Side-chain edits in a minibinder against a carboxypeptidase regulatory-like domain

The target was a carboxypeptidase regulatory-like domain-containing protein from Chitinibacteraceae, possibly represented by just one domain. Its site consisted mostly of loops, with short stretches of strand and helix, and mixed acidic with nonpolar side chains. All structures and outcomes were computed, and none was checked by experiment.

Target sequence: MKLLQTTVLKAAALACLLVAPAYAADRMGAADFISGGVGDEELAQIRSQRGDYNVHVLLTEKSGAYLSGVHVVVSDRNGQVVIDTETRGPYFYARLPAGQYTLVASSDGHTQTRKLNVGHGKGSDMHLAL

Starting binder, 91 residues: GSKVLNGKVTAKLDGKDVKVESKDGASFKVTRDKDVVKVEASNGAIVLIVLPKDDDKPPAPVYFKKKAKLELTDVKVEDGTVTVKLRLRIN

Folding the sequences together gives this model.
């Protein structure tokens, strides 16, 4: 109970919380995603789940510094938003059905846009500098 | 005009605690969980500082939550201690 509150529920108070509540997956439509990777333990946990996702994004400033709090919107070919989230760490992983998508990452007026072609059994790795 | 507030965060790599020093004592709220130090400024800006494992490594990597006028003006690791200087601009 105490460990579960520490790991999961500490995220409920942002003032608490760099701790690994970032592993709660959000769903919008058919897509699934996670974000996180701040600190060694959180990084190990999110990387252990890497194989469950077919899109893997690292977010940094142009200087190379890791970046969190990035607004990420993923839209399908028809313009429908399937992910709309604020990242909880520099790593953003998504599981998308096969198809074409547009990913827009933005922070503090800086924006990066990428088109994604997601195939069966194939992933996409990218680094976005904002 | 604009206002500049300064702070200093100190953390031992093998410790659990973190210390913050600032003139008014209220400009920065600092917490630590394991190797992650969170700095929250009075204007709501947030910086995350990941402490290195070894004290002979370069300065610790940092993560930002955007819209911050909170900057790290110096980062050093010496004798198992990380020191970070903070600058907050308020208009």
């Amino acid at each position: 109970m105490k460990l579960l509150q520490t790991t999961v529920l500490k995220a409920a108070a942002l003032a608490c919380l760099l701790v690994a509540p970032a592993y709660a997956a959000d769903r919008m439509g058919a897509a699934d995603f996670i974000s996180g990777g701040v600190g060694d333990e959180e990084l190990a946990q999110i990387r252990s789940q890497r194989g469950d996702y077919n899109v893997h994004v690292l977010l940094t400033e142009k200087s190379g510094a890791y970046l969190s709090g990035v607004h990420v919107v993923v839209s399908d070919r028809n313009g429908q938003v399937v992910i709309d989230t604020e990242t909880r760490g520099p790593y953003f992983y998504a599981r998308l059905p096969a198809g074409q998508y547009t990913l827009v990452a933005s922070s503090d007026g800086h924006t990066q846009t990428r088109k994604l072609n997601v195939g069966h059994g194939k992933g996409s790795d990218m680094h976005l500098a904002l | 005009g604009s206002k500049v507030l300064n702070g200093k965060v100190t953390a031992k790599l093998d410790g659990k605690d973190v210390k913050v020093e600032s003139k008014d004592g209220a400009s920065f709220k600092v917490t630590r969980d394991k190797d992650v130090v969170k700095v929250e400024a009075s204007n709501g800006a947030i910086v995350l500082i990941v402490l290195p494992k070894d004290d002979d490594k370069p300065p610790a990597p940092v993560y930002f939550k955007k819209k911050a006028k909170l900057e790290l003006t110096d980062v050093k690791v010496e004798d198992g201690t990380v020191t970070v200087k903070l600058r907050l601009r308020i208009n």

Each step edited the working design, the best so far, and was compared with it. Residues belong to the binder unless labelled as the target's.

Step 1. K34→R + K67→R altered two loop lysines, the first salt-bridged to target E41 and the second only grazing target D108. The pair was predicted to stabilize the complex and entered the working design. In a shifted pose, R34 kept the salt bridge, while R67 lay against target E61 and L67 and hydrogen-bonded to target D108 and L130. Arginine's longer reach at 67 may explain the gain, though neither edit was tested alone.

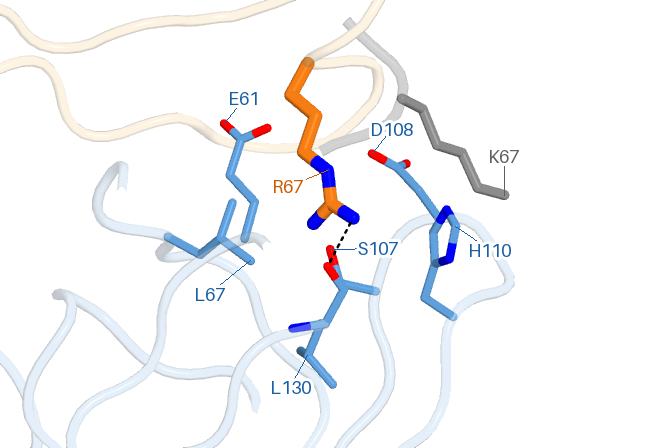
K67→R near target E61, L67, D108 and L130, with the old side chain gray, the new one orange and target residues blue. Each close-up shows one of several predicted models, with close polar atoms joined by dashes; the discussion ignores those that don't recur across predictions.

Step 2. L48→R + Y63→W + K65→M + R67→M replaced a leucine resting on target V38, the lightly engaged K65 and the new arginine. Y63, in strand 6, had touched target A65 and paired backbone to backbone with target Y66 and S68. Strong destabilization was predicted, and no reliable pose emerged. Added bulk at 63 or the lost charge at 67 could have contributed.

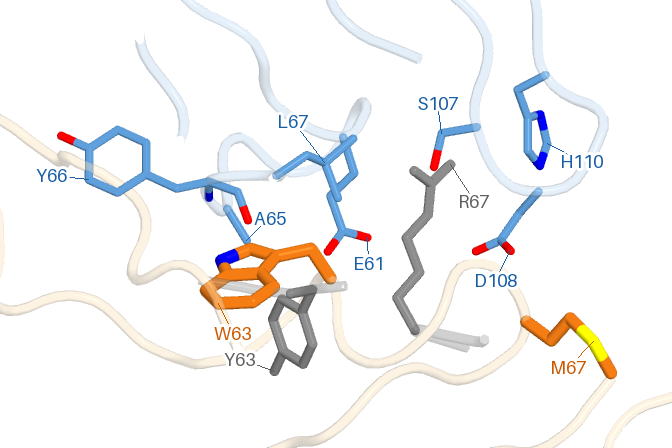
Y63→W + R67→M overlaid on the earlier pose, near target E61, A65, Y66 and D108.

Step 3. D35→R + V36→L + P61→V + R67→F changed residues touching, respectively, target G39 and D40, target V38, target Y66 (faintly), and target E61, L67, D108 and L130. The set was predicted to destabilize the complex severely. The binder could not be placed with confidence, although phenylalanine would seem a poor match for the acidic surroundings of position 67.

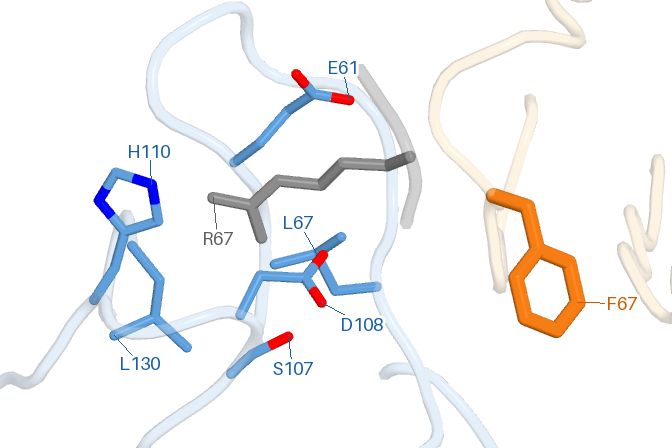
R67→F overlaid on the earlier pose, near target E61, L67 and D108.

Step 4. V18→P + L48→D + F64→R + R87→Q involved two interface residues: L48 on target V38, and F64 on target S68 and G69. This combination was predicted to stabilize the complex and was carried forward. D48 still touched target V38, but R64 only brushed target S68, G69 and E86, and R67 lost its contacts with target E61, L67 and L130. With P18 and Q87 making no steady contact, the gain had no evident source at the interface.

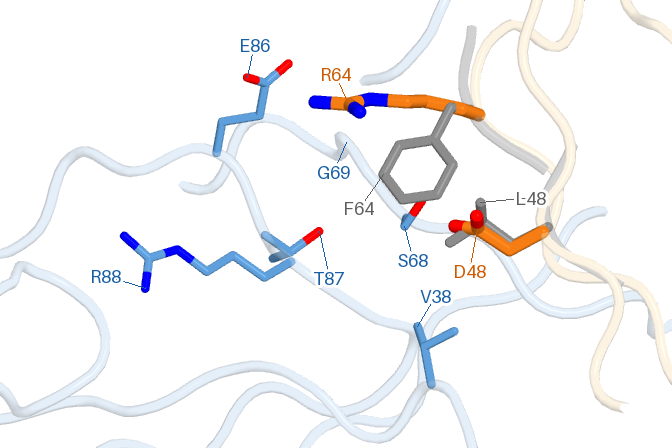
F64→R + L48→D near target V38, S68, G69 and E86.

Step 5. S22→A + A26→G + Y63→R + R67→K combined two noncontacting positions with the backbone-paired tyrosine and an arginine now just skimming target D108. The prediction was a much less stable complex, with no dependable pose. Losing the aromatic ring at 63 was one possible cause among several.

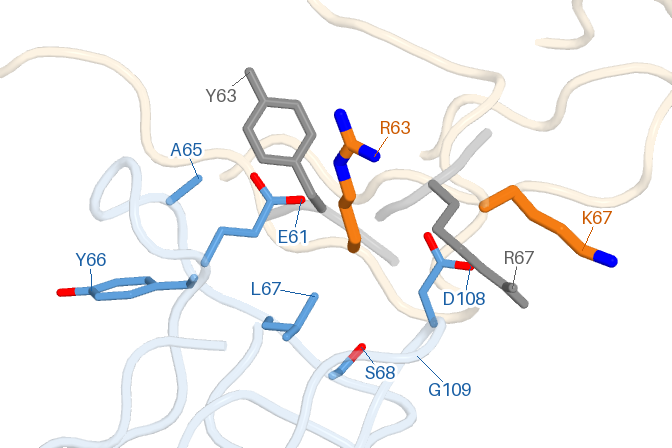
Y63→R + R67→K near target A65, Y66, S68 and D108.

Step 6. R34→K + Y63→V + R67→K + L86→A edited the partner of target E41, the paired tyrosine, the light contact with target D108 and a noncontacting leucine. Together they were predicted to destabilize the complex greatly. K34 retained the salt bridge, and V63 kept the backbone pairing but touched target L67 instead of A65. K67 lost steady contact. Backbone pairing was apparently insufficient by itself, and shrinking L86 may also have loosened the binder's fold.

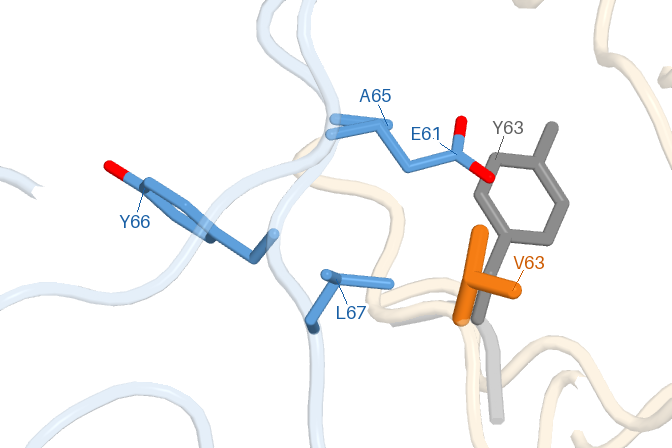
Y63→V near target A65, Y66 and L67.

Step 7. K23→E + V39→I changed a loop residue and a strand 4 residue, neither in steady contact with the target. They were predicted to stabilize the complex substantially and joined the working design. Neither new side chain engaged the target, but R64 now packed against target S68 and hydrogen-bonded to it and to the backbone of target R88. The effect was presumably indirect, perhaps through better packing within the binder.

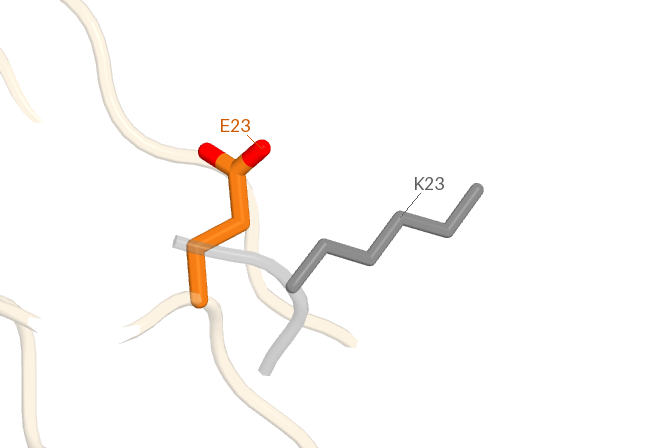
K23→E, with no target residue near enough to be drawn.

Step 8. R34→K + P61→K + Y63→I + R64→Y replaced the partner of target E41, a proline grazing target Y66, the paired tyrosine and the arginine bonded to target S68 and R88. A large predicted destabilization followed. The pose shifted: Y64 took over the backbone pairing, I63 lay against target V38, Y66, L67 and P90, and V62 left target Y66 and L67. Strand 6 seemed to have slipped by one residue, at a cost that the new packing did not repay.

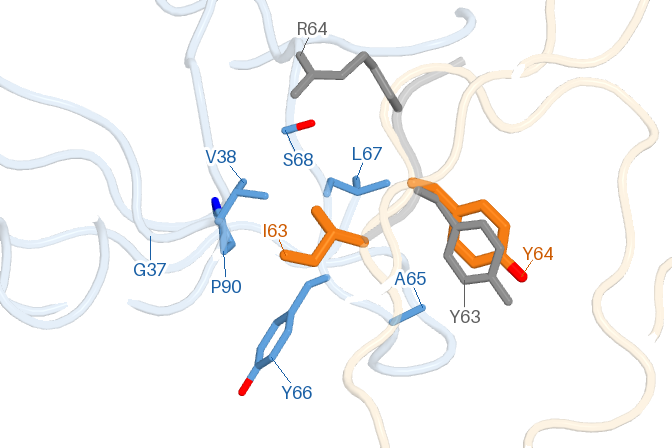
Y63→I + R64→Y near target V38, Y66, L67, S68 and P90.

Step 9. V50→L + K66→Y enlarged a strand 5 valine seated on target V38 and G39 and replaced a lysine whose backbone bonded to target D108. The complex was predicted to be far less stable, and its pose was unresolved. Leucine may have crowded a close fit, or the positive charge near target D108 may have been missed.

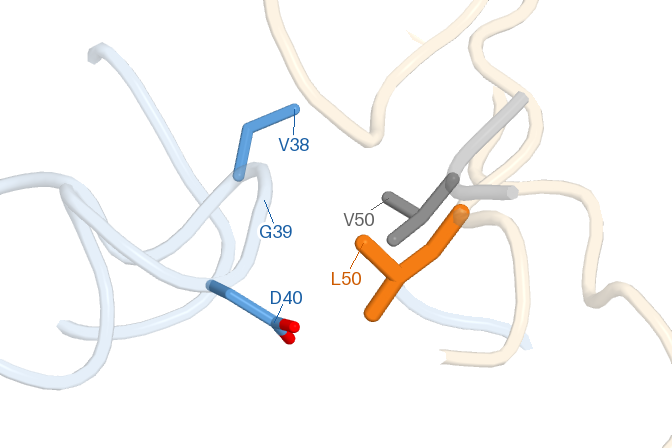
V50→L overlaid on the earlier pose, near target V38, G39 and D40.

Step 10. D35→G + Y63→E + R64→L + A68→G altered an aspartate bonded to the backbone of target D40, the strand 6 contacts with target A65, Y66, S68 and R88, and an alanine whose backbone bonded to target D108. Predicted stability fell sharply, leaving no trustworthy pose. Leucine cannot make side-chain hydrogen bonds, and the glycines may have made the contact loops too flexible.

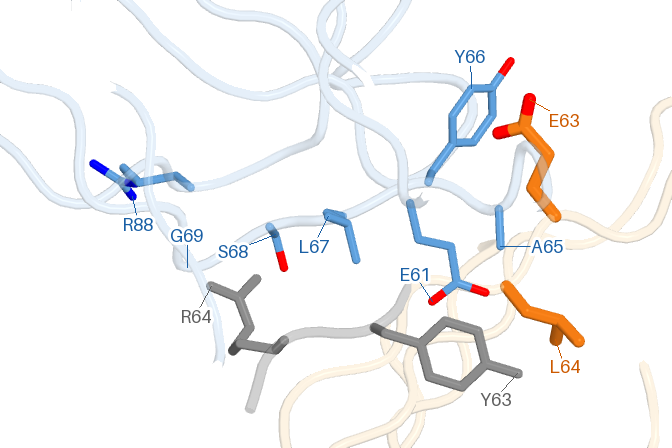
R64→L + Y63→E overlaid on the earlier pose, near target Y66, S68 and R88.

Step 11. R34→K + P61→I + Y63→N + R67→K changed the contacts with target E41, Y66 and A65, along with R67, which by now formed a salt bridge to target E61. These edits were predicted to destabilize the complex heavily. In a different pose, I61 took over the backbone pairing, K34 and N63 disengaged, and K67 bridged to target E61. Proline lacks a backbone NH, so replacing it may have permitted this competing alignment.

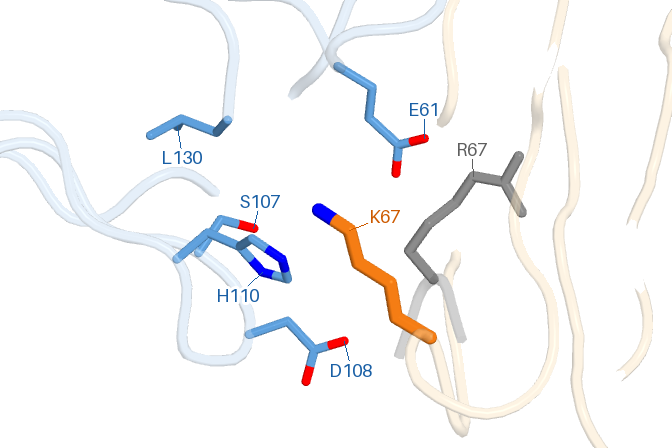
R67→K near target E61, D108 and H110.

Step 12. D35→E + Y63→F + K66→D + R67→N edited residues facing target D40, A65, D108 and E61, respectively. The outcome was a pronounced predicted destabilization. E35 and F63 largely preserved the old contacts, but D66 placed a negative charge beside target D108, and N67 offered target E61 only a hydrogen bond. R64 also lost its bond to target R88. Poorer charge complementarity was a plausible cause.

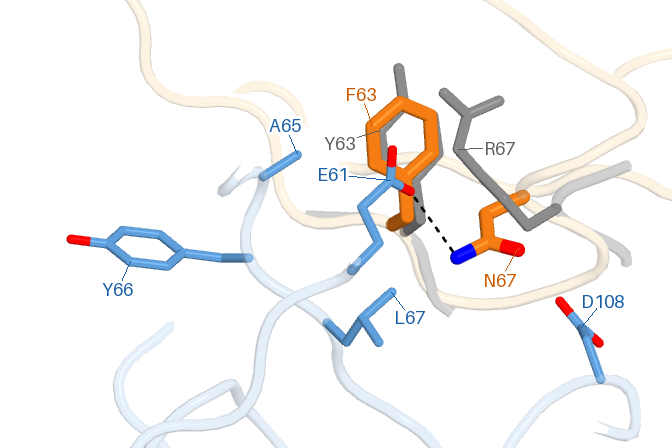
Y63→F + R67→N near target E61, A65, Y66 and D108.

Step 13. D48→E + K53→Q + R64→F + A68→N replaced residues that touched target V38, formed a salt bridge with target D40, bonded to target S68 and R88, and bonded to target D108. The variant was predicted to destabilize the complex considerably and had no credible pose. Phenylalanine had served at 64 in earlier designs, but here its return came with the loss of the charge at 53.

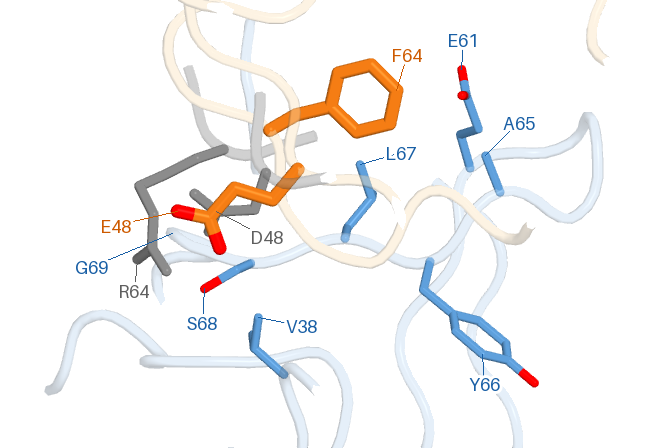
R64→F + D48→E near target V38, S68 and G69.

Step 14. D35→V + V62→T + K66→R + R67→K changed the contact with target G39 and D40, a valine nestled against target Y66, L67 and S68, and both basic residues near target D108. Although both positive charges remained, predicted stability dropped steeply and the pose was uncertain. Threonine's hydroxyl may have suited the nonpolar contact poorly, and valine at 35 has no side-chain hydrogen-bonding group.

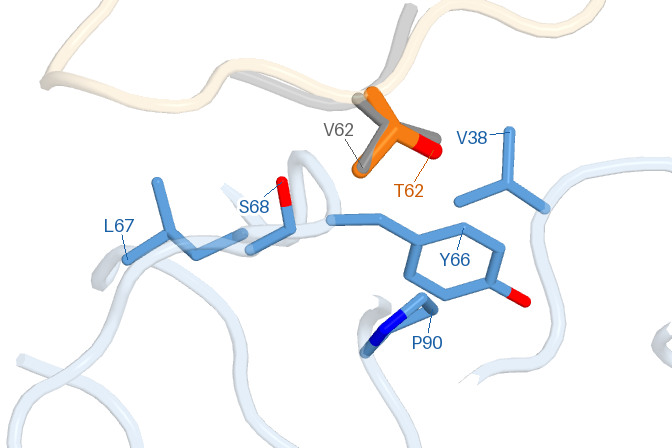
V62→T near target V38, Y66, L67 and S68.

Step 15. K53→E + R64→A + R67→N + A68→E replaced the salt-bridge partners of target D40 and E61, the arginine on target S68 and the alanine beside target D108. Major destabilization was predicted, without a well-defined pose. Removing positive charges while adding negative ones probably set up repulsion with this acidic site.

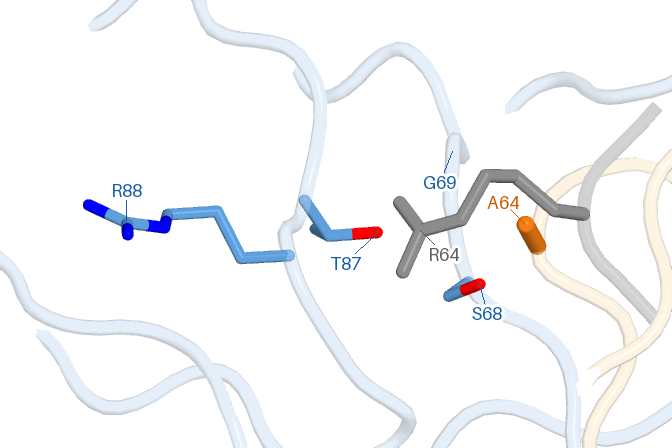
R64→A overlaid on the earlier pose, near target S68, G69 and R88.

Step 16. V36→D + K66→V edited a strand 4 valine on target V38 and the lysine whose backbone bonded to target D108. The pair was predicted to destabilize the complex markedly, and no convincing pose was found. Burying aspartate against a valine could be costly, as could removing positive charge near target D108.

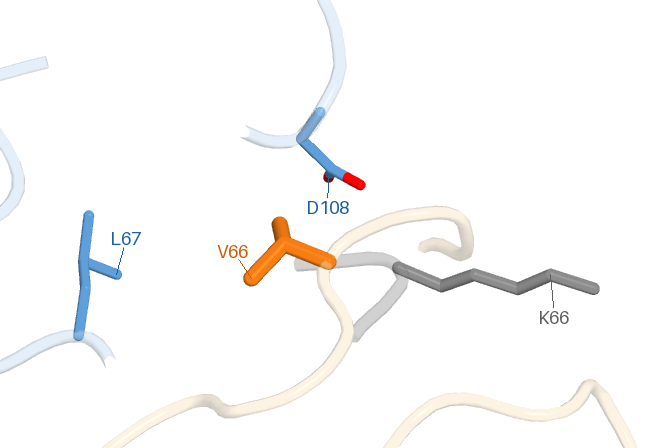
K66→V overlaid on the earlier pose, near target L67 and D108.

The best design came from step 7 and carried K34→R + K67→R + V18→P + L48→D + F64→R + R87→Q + K23→E + V39→I. Its modelled interface was confident, and its complex was predicted to be far more stable than the starting one.

Final binder: GSKVLNGKVTAKLDGKDPKVESEDGASFKVTRDRDVVKIEASNGAIVDIVLPKDDDKPPAPVYRKKRAKLELTDVKVEDGTVTVKLQLRIN

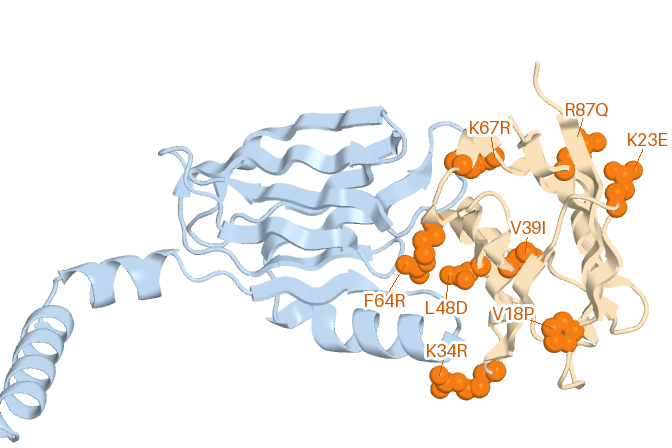
The final complex, with the target pale blue, the binder pale orange and side chains that differ from the start as orange spheres.

The predictions favored a binder that paired a strand with the backbone of target Y66 and S68. That strand carried nonpolar V62, aromatic Y63, and R64 for hydrogen bonds to target S68 and R88. On one side, compact V36 and V50 covered target V38, while R34 and K53 countered target E41 and D40, and D35 bonded to the backbone of target D40. Position 48 accepted leucine or aspartate. On the other side, the basic K66–R67–A68 loop offered backbone hydrogen bonds to target D108 and a salt bridge to target E61.

The predictions disfavored variants that replaced Y63 or R67, shifted the strand's alignment, made 36 or 62 polar, enlarged 50, or put acids at 53, 66 or 68. Because edits always came in groups, these preferences are inferences, and the large predicted gain from positions 23 and 39 suggests that residues outside the interface also deserve attention.